# Nanobody recognition of peptidase inhibitor 16

Target, peptidase inhibitor 16 from Sarcopterygii: MLSSGLHPLLLLLLTTTDPSWSLTDGDKKVIVEMHNLYRSQVSPSAADMLKMSWDRELEAFAKAYATKCIWGHNKERGRRGENLFAITDELDVQTAMEEWYNEHEYYNMTTTKCAEGQMCGHYTQVVWASSKQVGCGAQFCKTLEGVEESDIYLLVCNYAPP

Starting nanobody, numbered sequentially rather than by an antibody scheme: EVQLVESGGGLVQAGGSLRLSCAASGFGASDNKMYWYRQAPGKEREWVAAIRIKLSTIYADSVKGRFTISRDNSKNTVYLQMNSLKPEDTAVYYCNVMTETNNGFYLRYWGQGTQVTVSS

Predicted starting complex, target first:
């Protein structure tokens, strides 16, 4: 009797969980398509450029880290590549992909050098020829460790092979 | 204080044109990446166009060849010229700026939006 009375209430609690900030299937498709677009645009062309595909194991790994709400690379990522993006208000994956790619303006593919004072590590990960798998997770963070601002959307993408 | 004020929306027949304006204050439009987004009824907000600091432009596939983003630095204003409008372009259009902090994350600011309605 008591268990049957609690069962309907428990079901209501389970179905009223706060919406989690997670990537939609459309977002994941955009992430993969934009990676492959950028990888096809590398100059000079890389004959060994592998086509990137979505990996659910990397996705779960990235999401688990994103839920910790830490602004910084995952110290436990091992041999996985990693790109991070964080923004207030609203996260759209197209913007994140564009910001990572735009570092190409500071990167010399021939010398493999990044212009002084700039960051290129996001771009180089996006176009890393031997990487063939990507998985990402997103999280809304009321507080983000290492950042004074609140209400931050965090995107974590992990890559394999590094 | 960062502010973005959109204007130029209205009702237009399919095939027509509109020019949207986004007046920026509290920051330099030439020093930041500027975006147009739109939100149709019952849909999520989607990006439409972006103009970078070096004036390169990027467009969503659905608007390529019909829309043009531009910037007038003397007026601290970004524009969206919309040609060959279709009923599916009906939406509230938002101007947006994204600024990078020294810590490497981004602050995003939105205008209040301007309604564009395209009748068939």
């Amino acid at each position: 009797m008591l268990s049957s009375g609690l069962h309907p209430l428990l079901l209501l609690l389970l179905t009223t969980t706060d919406p989690s900030w997670s990537l939609t299937d459309g977002d994941k498709k955009v992430i993969v398509e934009m990676h492959n677009l950028y990888r096809s645009q590398v100059s000079p062309s890389a004959a060994d450029m592998l086509k990137m595909s979505w990996d659910r194991e990397l996705e779960a790994f990235a999401k688990a880290y994103a839920t910790k709400c830490i602004w910084g690379h995952n110290k436990e990522r091992g041999r996985r590549g990693e790109n991070l993006f964080a923004i207030t208000d609203e996260l759209d994956v197209q913007t994140a992909m564009e910001e990572w790619y735009n570092e190409h303006e500071y990167y010399n593919m021939t010398t493999t050098k990044c212009a002084e004072g700039q960051m290129c590590g996001h771009y180089t990960q996006v176009v890393w020829a031997s990487s063939k798998q990507v998985g990402c997770g997103a999280q809304f963070c009321k507080t983000l460790e290492g950042v004074e601002e609140s209400d931050i959307y965090l995107l974590v993408c992990n890559y394999a092979p590094p | 204080e960062v502010q973005l004020v959109e204007s130029g929306g209205g009702l237009v027949q399919a095939g027509g044109s509109l020019r949207l304006s986004c007046a920026a204050s509290g920051f330099g439009a030439s020093d930041n990446k500027m975006y147009w987004y739109r939100q149709a009824p019952g849909k999520e907000r989607e990006w439409v166009a972006a103009i970078r600091i070096k004036l390169s432009t990027i467009y969503a596939d659905s608007v390529k060849g019909r829309f043009t983003i531009s910037r007038d630095n003397s007026k601290n204003t970004v524009y969206l010229q919309m040609n060959s409008l279709k009923p599916e372009d009906t939406a509230v259009y938002y101007c947006n700026v994204m600024t990078e902090t020294n810590n490497g994350f981004y602050l995003r600011y939105w205008g209040q939006g301007t309604q564009v309605t395209v009748s068939s």

All structures and effects described here came from prediction, and no binding was measured.

## CDR2 and CDR3 against helix and strand

The first mutant carried K54H in the binder's CDR2, where lysine formed a salt bridge with the target's helical E105. Predicted affinity was essentially unchanged, and the starting design remained the incumbent. Histidine hydrogen-bonded to target Y106 instead, suggesting that the salt bridge was replaceable.

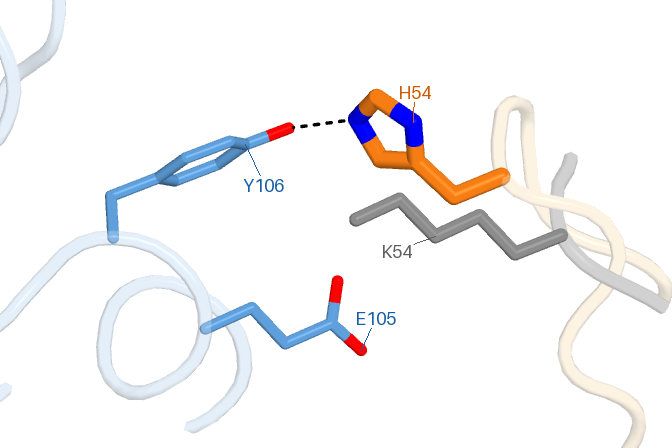
K54H near target E105 and Y106, with the old side chain in gray, the new one in orange and target residues in blue. Throughout, dashed lines are the polar contacts of just the one model drawn; only those that persist from model to model count as bonds in the text.

K54L was then paired with Y106R in CDR3. The binder's Y106 lay against target F85, I87 and E99, hydrogen-bonded to E99, and paired its backbone with A86 and T88. The result was a predicted loss. Leucine only grazed E105, while arginine kept the backbone pairing and formed a salt bridge with E99. That charge may have been poor compensation for an aromatic ring, though either substitution could have been responsible.

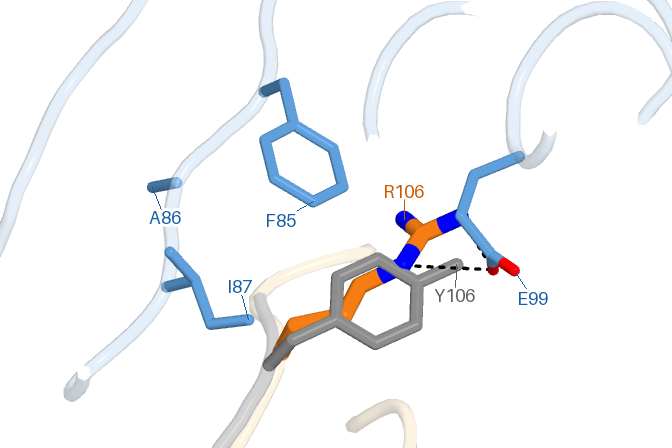
Y106R with target F85, A86, I87 and E99.

Y106K changed the same binder tyrosine alone, removing its ring from F85 and I87. Predicted affinity was lower. No reliable pose emerged, so the new contacts were unknown, but a flexible cation plausibly suited this hydrophobic patch poorly.

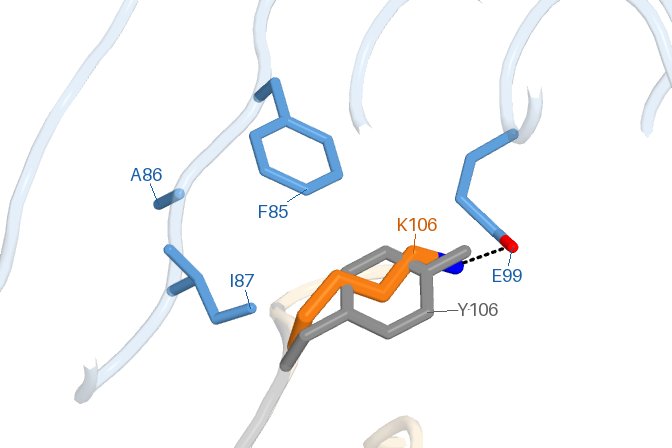
Y106K with target F85, A86, I87 and E99.

## The acidic helix and neighboring loops

K33N, in CDR1, replaced a lysine that rested against target E99 in a salt bridge. It was predicted to stabilize the complex and became the incumbent. Asparagine hydrogen-bonded to E99, while binder Y106 lost its own bond to that glutamate. A short polar group apparently fitted better here than a long charged one.

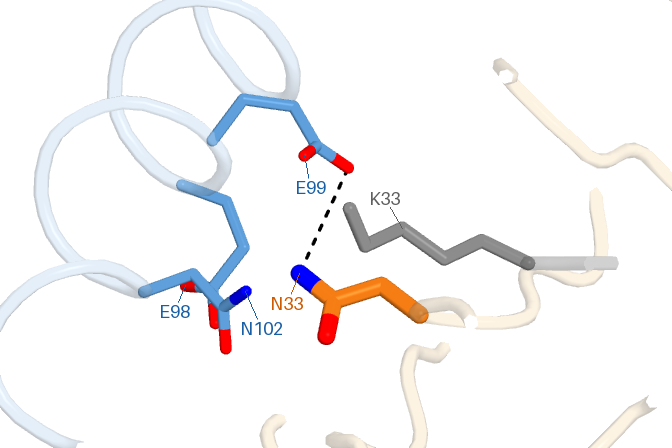
K33N with target E98, E99 and N102.

The next mutant combined N33R with N103Y. Binder N33 hydrogen-bonded to E99, and N103, in CDR3, bonded to target W71 through its backbone and also to the backbone of G146. The pair was expected to hurt. Arginine restored the E99 salt bridge, and tyrosine kept the W71 bond but lost G146. Either extra length at 33 or the missing loop bond could have explained the result.

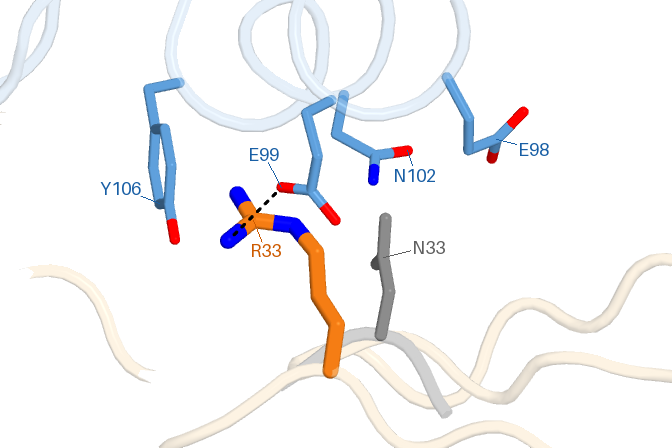
N33R with target E98, E99, N102 and Y106.

R108Q altered a CDR3 arginine that touched target I87, D89 and E90, hydrogen-bonded to T88 and E90, and formed a salt bridge with D92. A predicted gain made this mutant the incumbent. Glutamine gave up D92 but bonded to the backbones of T88 and E90, while binder framework residue R45 gained a salt bridge with E90. A neutral amide seemed well matched to the loop's backbone, despite the surrounding acids.

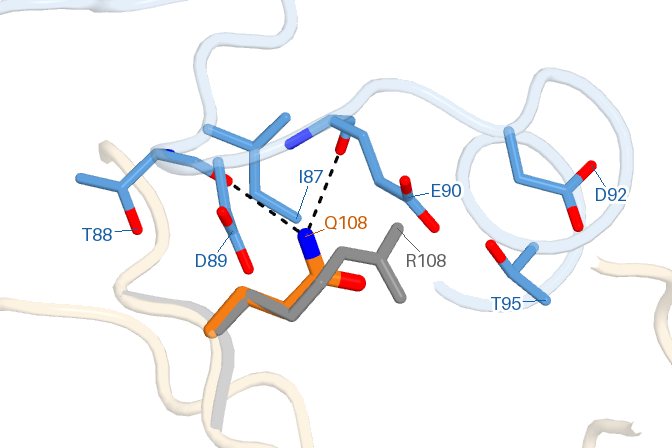
R108Q with target I87, T88, D89, E90, D92 and T95.

## Around target E98

I58R replaced a CDR2 isoleucine that only brushed target E98. Predicted affinity fell, and the incumbent stood. The arginine found no lasting partner on the target, so proximity to an acid was evidently not enough.

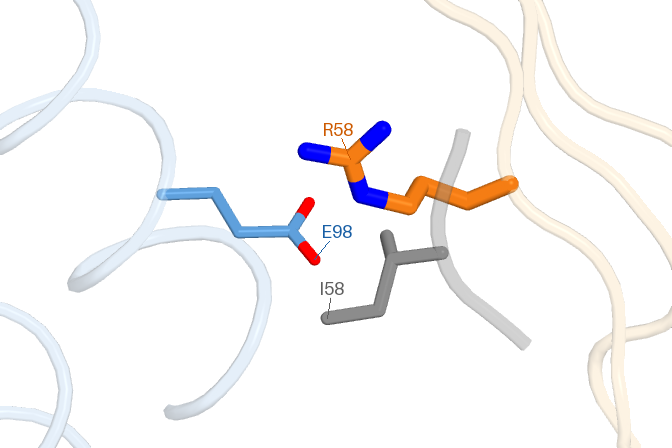
I58R with target E98.

I58R was tried again alongside M98A, which shortened a CDR3 methionine lying against target I87 and T95. Together they were predicted to stabilize the complex, and both joined the incumbent. Alanine made little contact, but R58 now hydrogen-bonded to Q94 and formed a salt bridge with E98. Removing bulk may have let the binder settle so that arginine could engage. M98A was never tested alone, so its independent effect remained unknown.

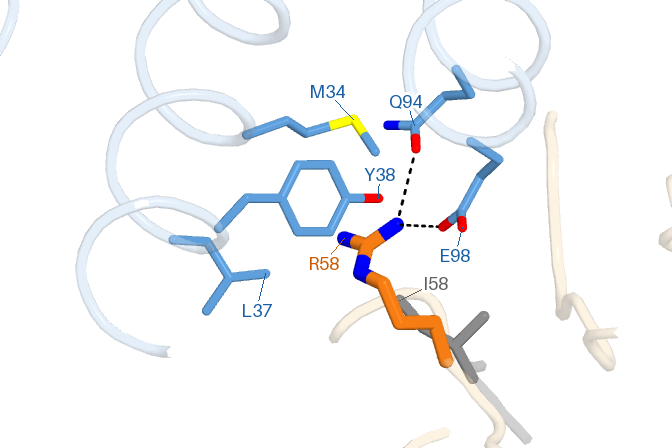
I58R with target M34, L37, Y38, Q94 and E98.

## CDR1 and the CDR3 loop

N33F and N103G replaced two binder asparagines, one now resting against target E99 and N102, the other bonded to W71 and G146. A large predicted loss followed. Phenylalanine extended its contact to E98, glycine kept only the W71 backbone bond, and R58 lost Q94. A ring among acids and a looser CDR3 were both plausible causes.

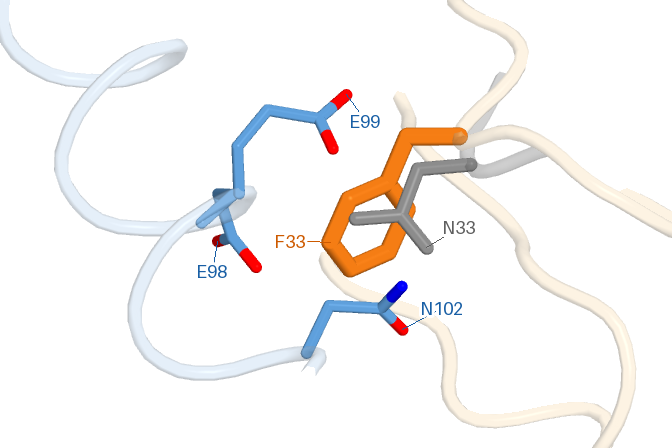
N33F with target E98, E99 and N102.

N103D alone changed the binder residue linking W71 and G146. It was predicted to destabilize the complex severely, and the pose was too uncertain to read. Aspartate is similar in size to asparagine but charged and unable to donate a side-chain hydrogen bond, which may have cost it the link to G146.

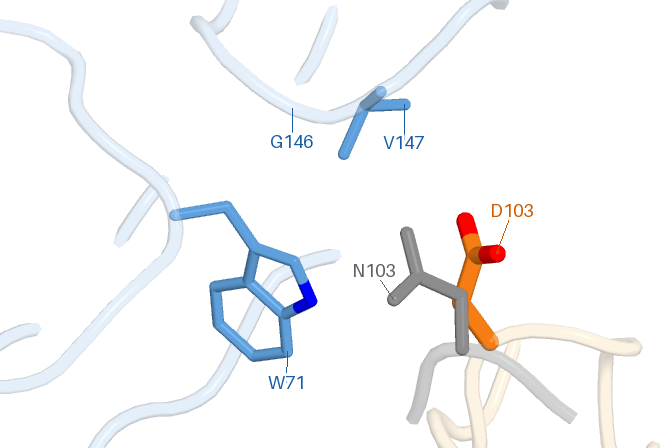
N103D laid onto the earlier design's pose, with target W71, G146 and V147.

Y106G removed the binder side chain that covered target F85, I87 and E99. Predicted affinity was much lower. The backbone pairing with A86 and T88 survived, implying that the ring's packing mattered in itself, although glycine's flexibility may have added to the cost.

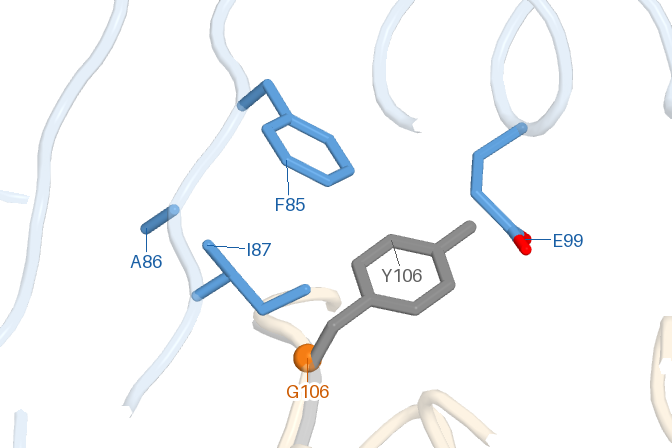
Y106G with target F85, A86, I87 and E99.

A98Y enlarged the binder alanine that sat lightly against target I87, T95 and E99. This was expected to hurt considerably. Tyrosine pressed against I87 and T95 and hydrogen-bonded to T95, but R58 lost its bond to Q94. As with methionine, bulk here seemed to interfere with the arginine's placement.

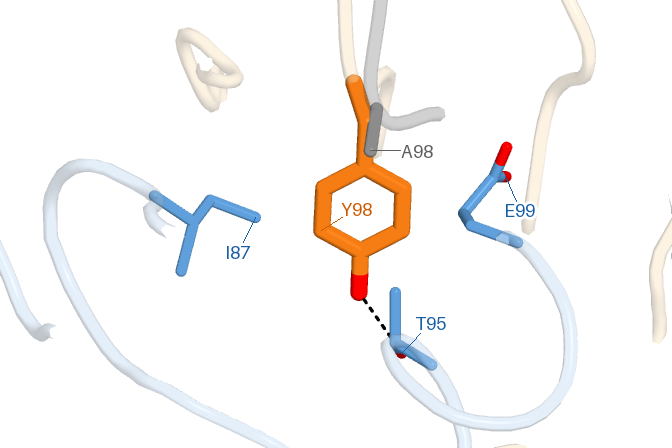
A98Y with target I87, T95 and E99.

## The helical face and the flank of CDR3

Y35R in CDR1 was combined with A50K in CDR2. Binder Y35 lay against target T95 and E98 and hydrogen-bonded to E99, whereas A50 just reached E98. The predicted loss was large. R35 formed salt bridges with E98 and E99, and K50 made little contact, but R52 and R58 both lost E98, and R58 also lost Q94. The added cations probably displaced existing partners, though neither was tested separately.

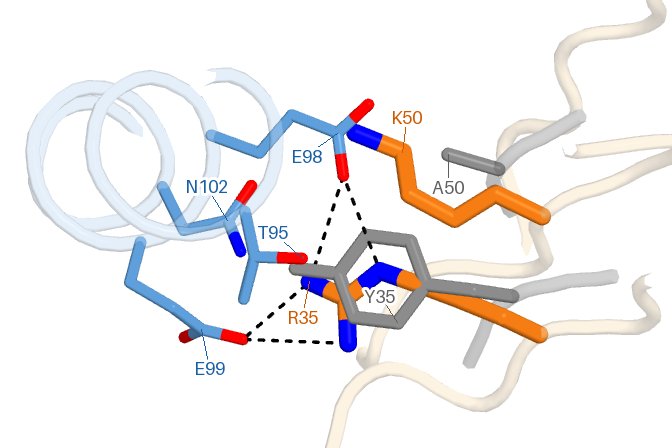
Y35R and A50K with target T95, E98, E99 and N102.

N33L and I53S changed the binder asparagine against target E99 and N102 and a CDR2 isoleucine that skimmed N102 and Y106. Predicted affinity dropped sharply. Leucine touched only E99, and serine made no persistent contact. The pose shifted, separating binder Y35, Y37 and W47 from their interactions with T95, D92 and Q94, respectively. One or both original residues may have helped orient the binder.

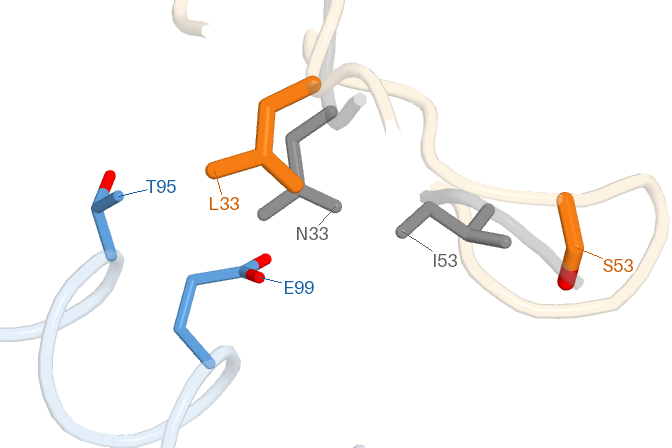
N33L and I53S with target T95 and E99, the old binder laid onto the new pose.

L107F enlarged a CDR3 leucine in marginal contact with target T88 and E149. It was predicted to destabilize the complex. Phenylalanine lay more fully against both residues, but binder N103 lost its bond to G146, suggesting that the ring disturbed the loop.

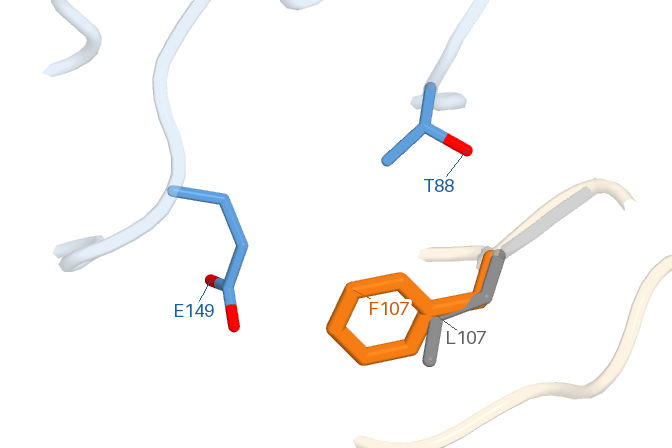
L107F with target T88 and E149.

R52K exchanged a CDR2 arginine that formed a salt bridge with target E98 and leaned on Y101. Predicted affinity was lower. Lysine retained the salt bridge but not the Y101 contact, so arginine's flat guanidinium group probably contributed packing as well as charge.

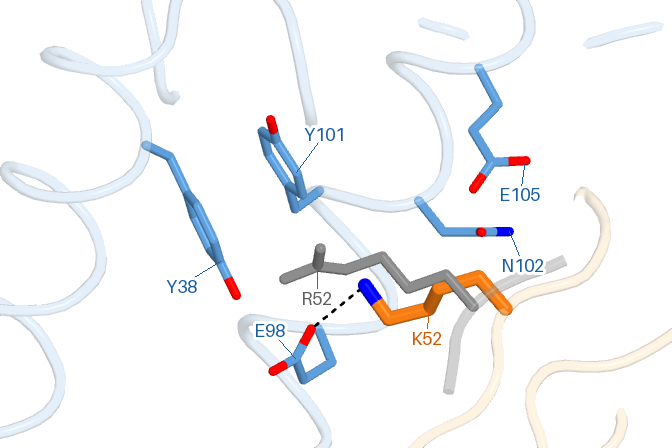
R52K with target Y38, E98, Y101, N102 and E105.

## What the target wants from a binder

The best design carried K33N, I58R, M98A and R108Q, with a confidently modelled interface and a large predicted gain over the start.

Final sequence: EVQLVESGGGLVQAGGSLRLSCAASGFGASDNNMYWYRQAPGKEREWVAAIRIKLSTRYADSVKGRFTISRDNSKNTVYLQMNSLKPEDTAVYYCNVATETNNGFYLQYWGQGTQVTVSS

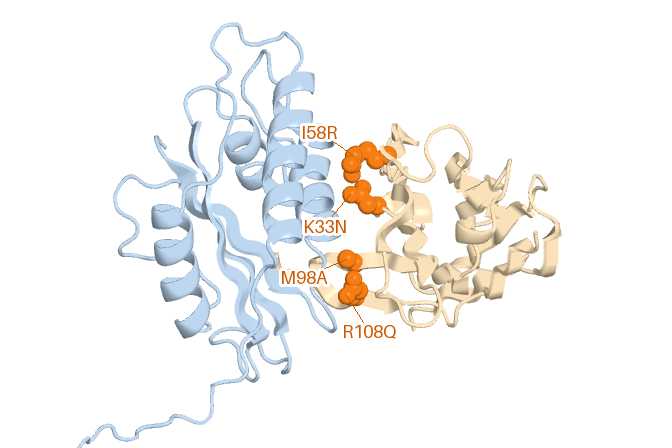
The final complex, with the target in pale blue, the binder in pale orange and the side chains that differ from the start as orange spheres.

Along the target's strand and loops, the predictions favored a CDR3 with an aromatic residue at binder position 106, covering F85 and I87 while its backbone paired with A86 and T88. They favored asparagine at 103 for the G146 backbone, glutamine at 108 for the T88 and E90 backbones, and leucine over phenylalanine at 107. Binder F105, lying against W71 and V147, and framework residues Y37, W47 and W110 also carried contacts but were never varied.

On the helix, the predictions favored a short polar residue at binder position 33 and arginines at 52 and 58 for target E98, the latter only with a small residue at 98. Binder Y35 was best retained, on the evidence of a double mutant, while position 54 tolerated histidine.

The changes to avoid were bulk at binder position 98, loss of the ring at 106, an acid at 103, and further cations crowded around E98 and E99. Although this surface is acidic, the predictions rewarded positive charge only where it fitted, and preferred neutral amides at 33 and 108.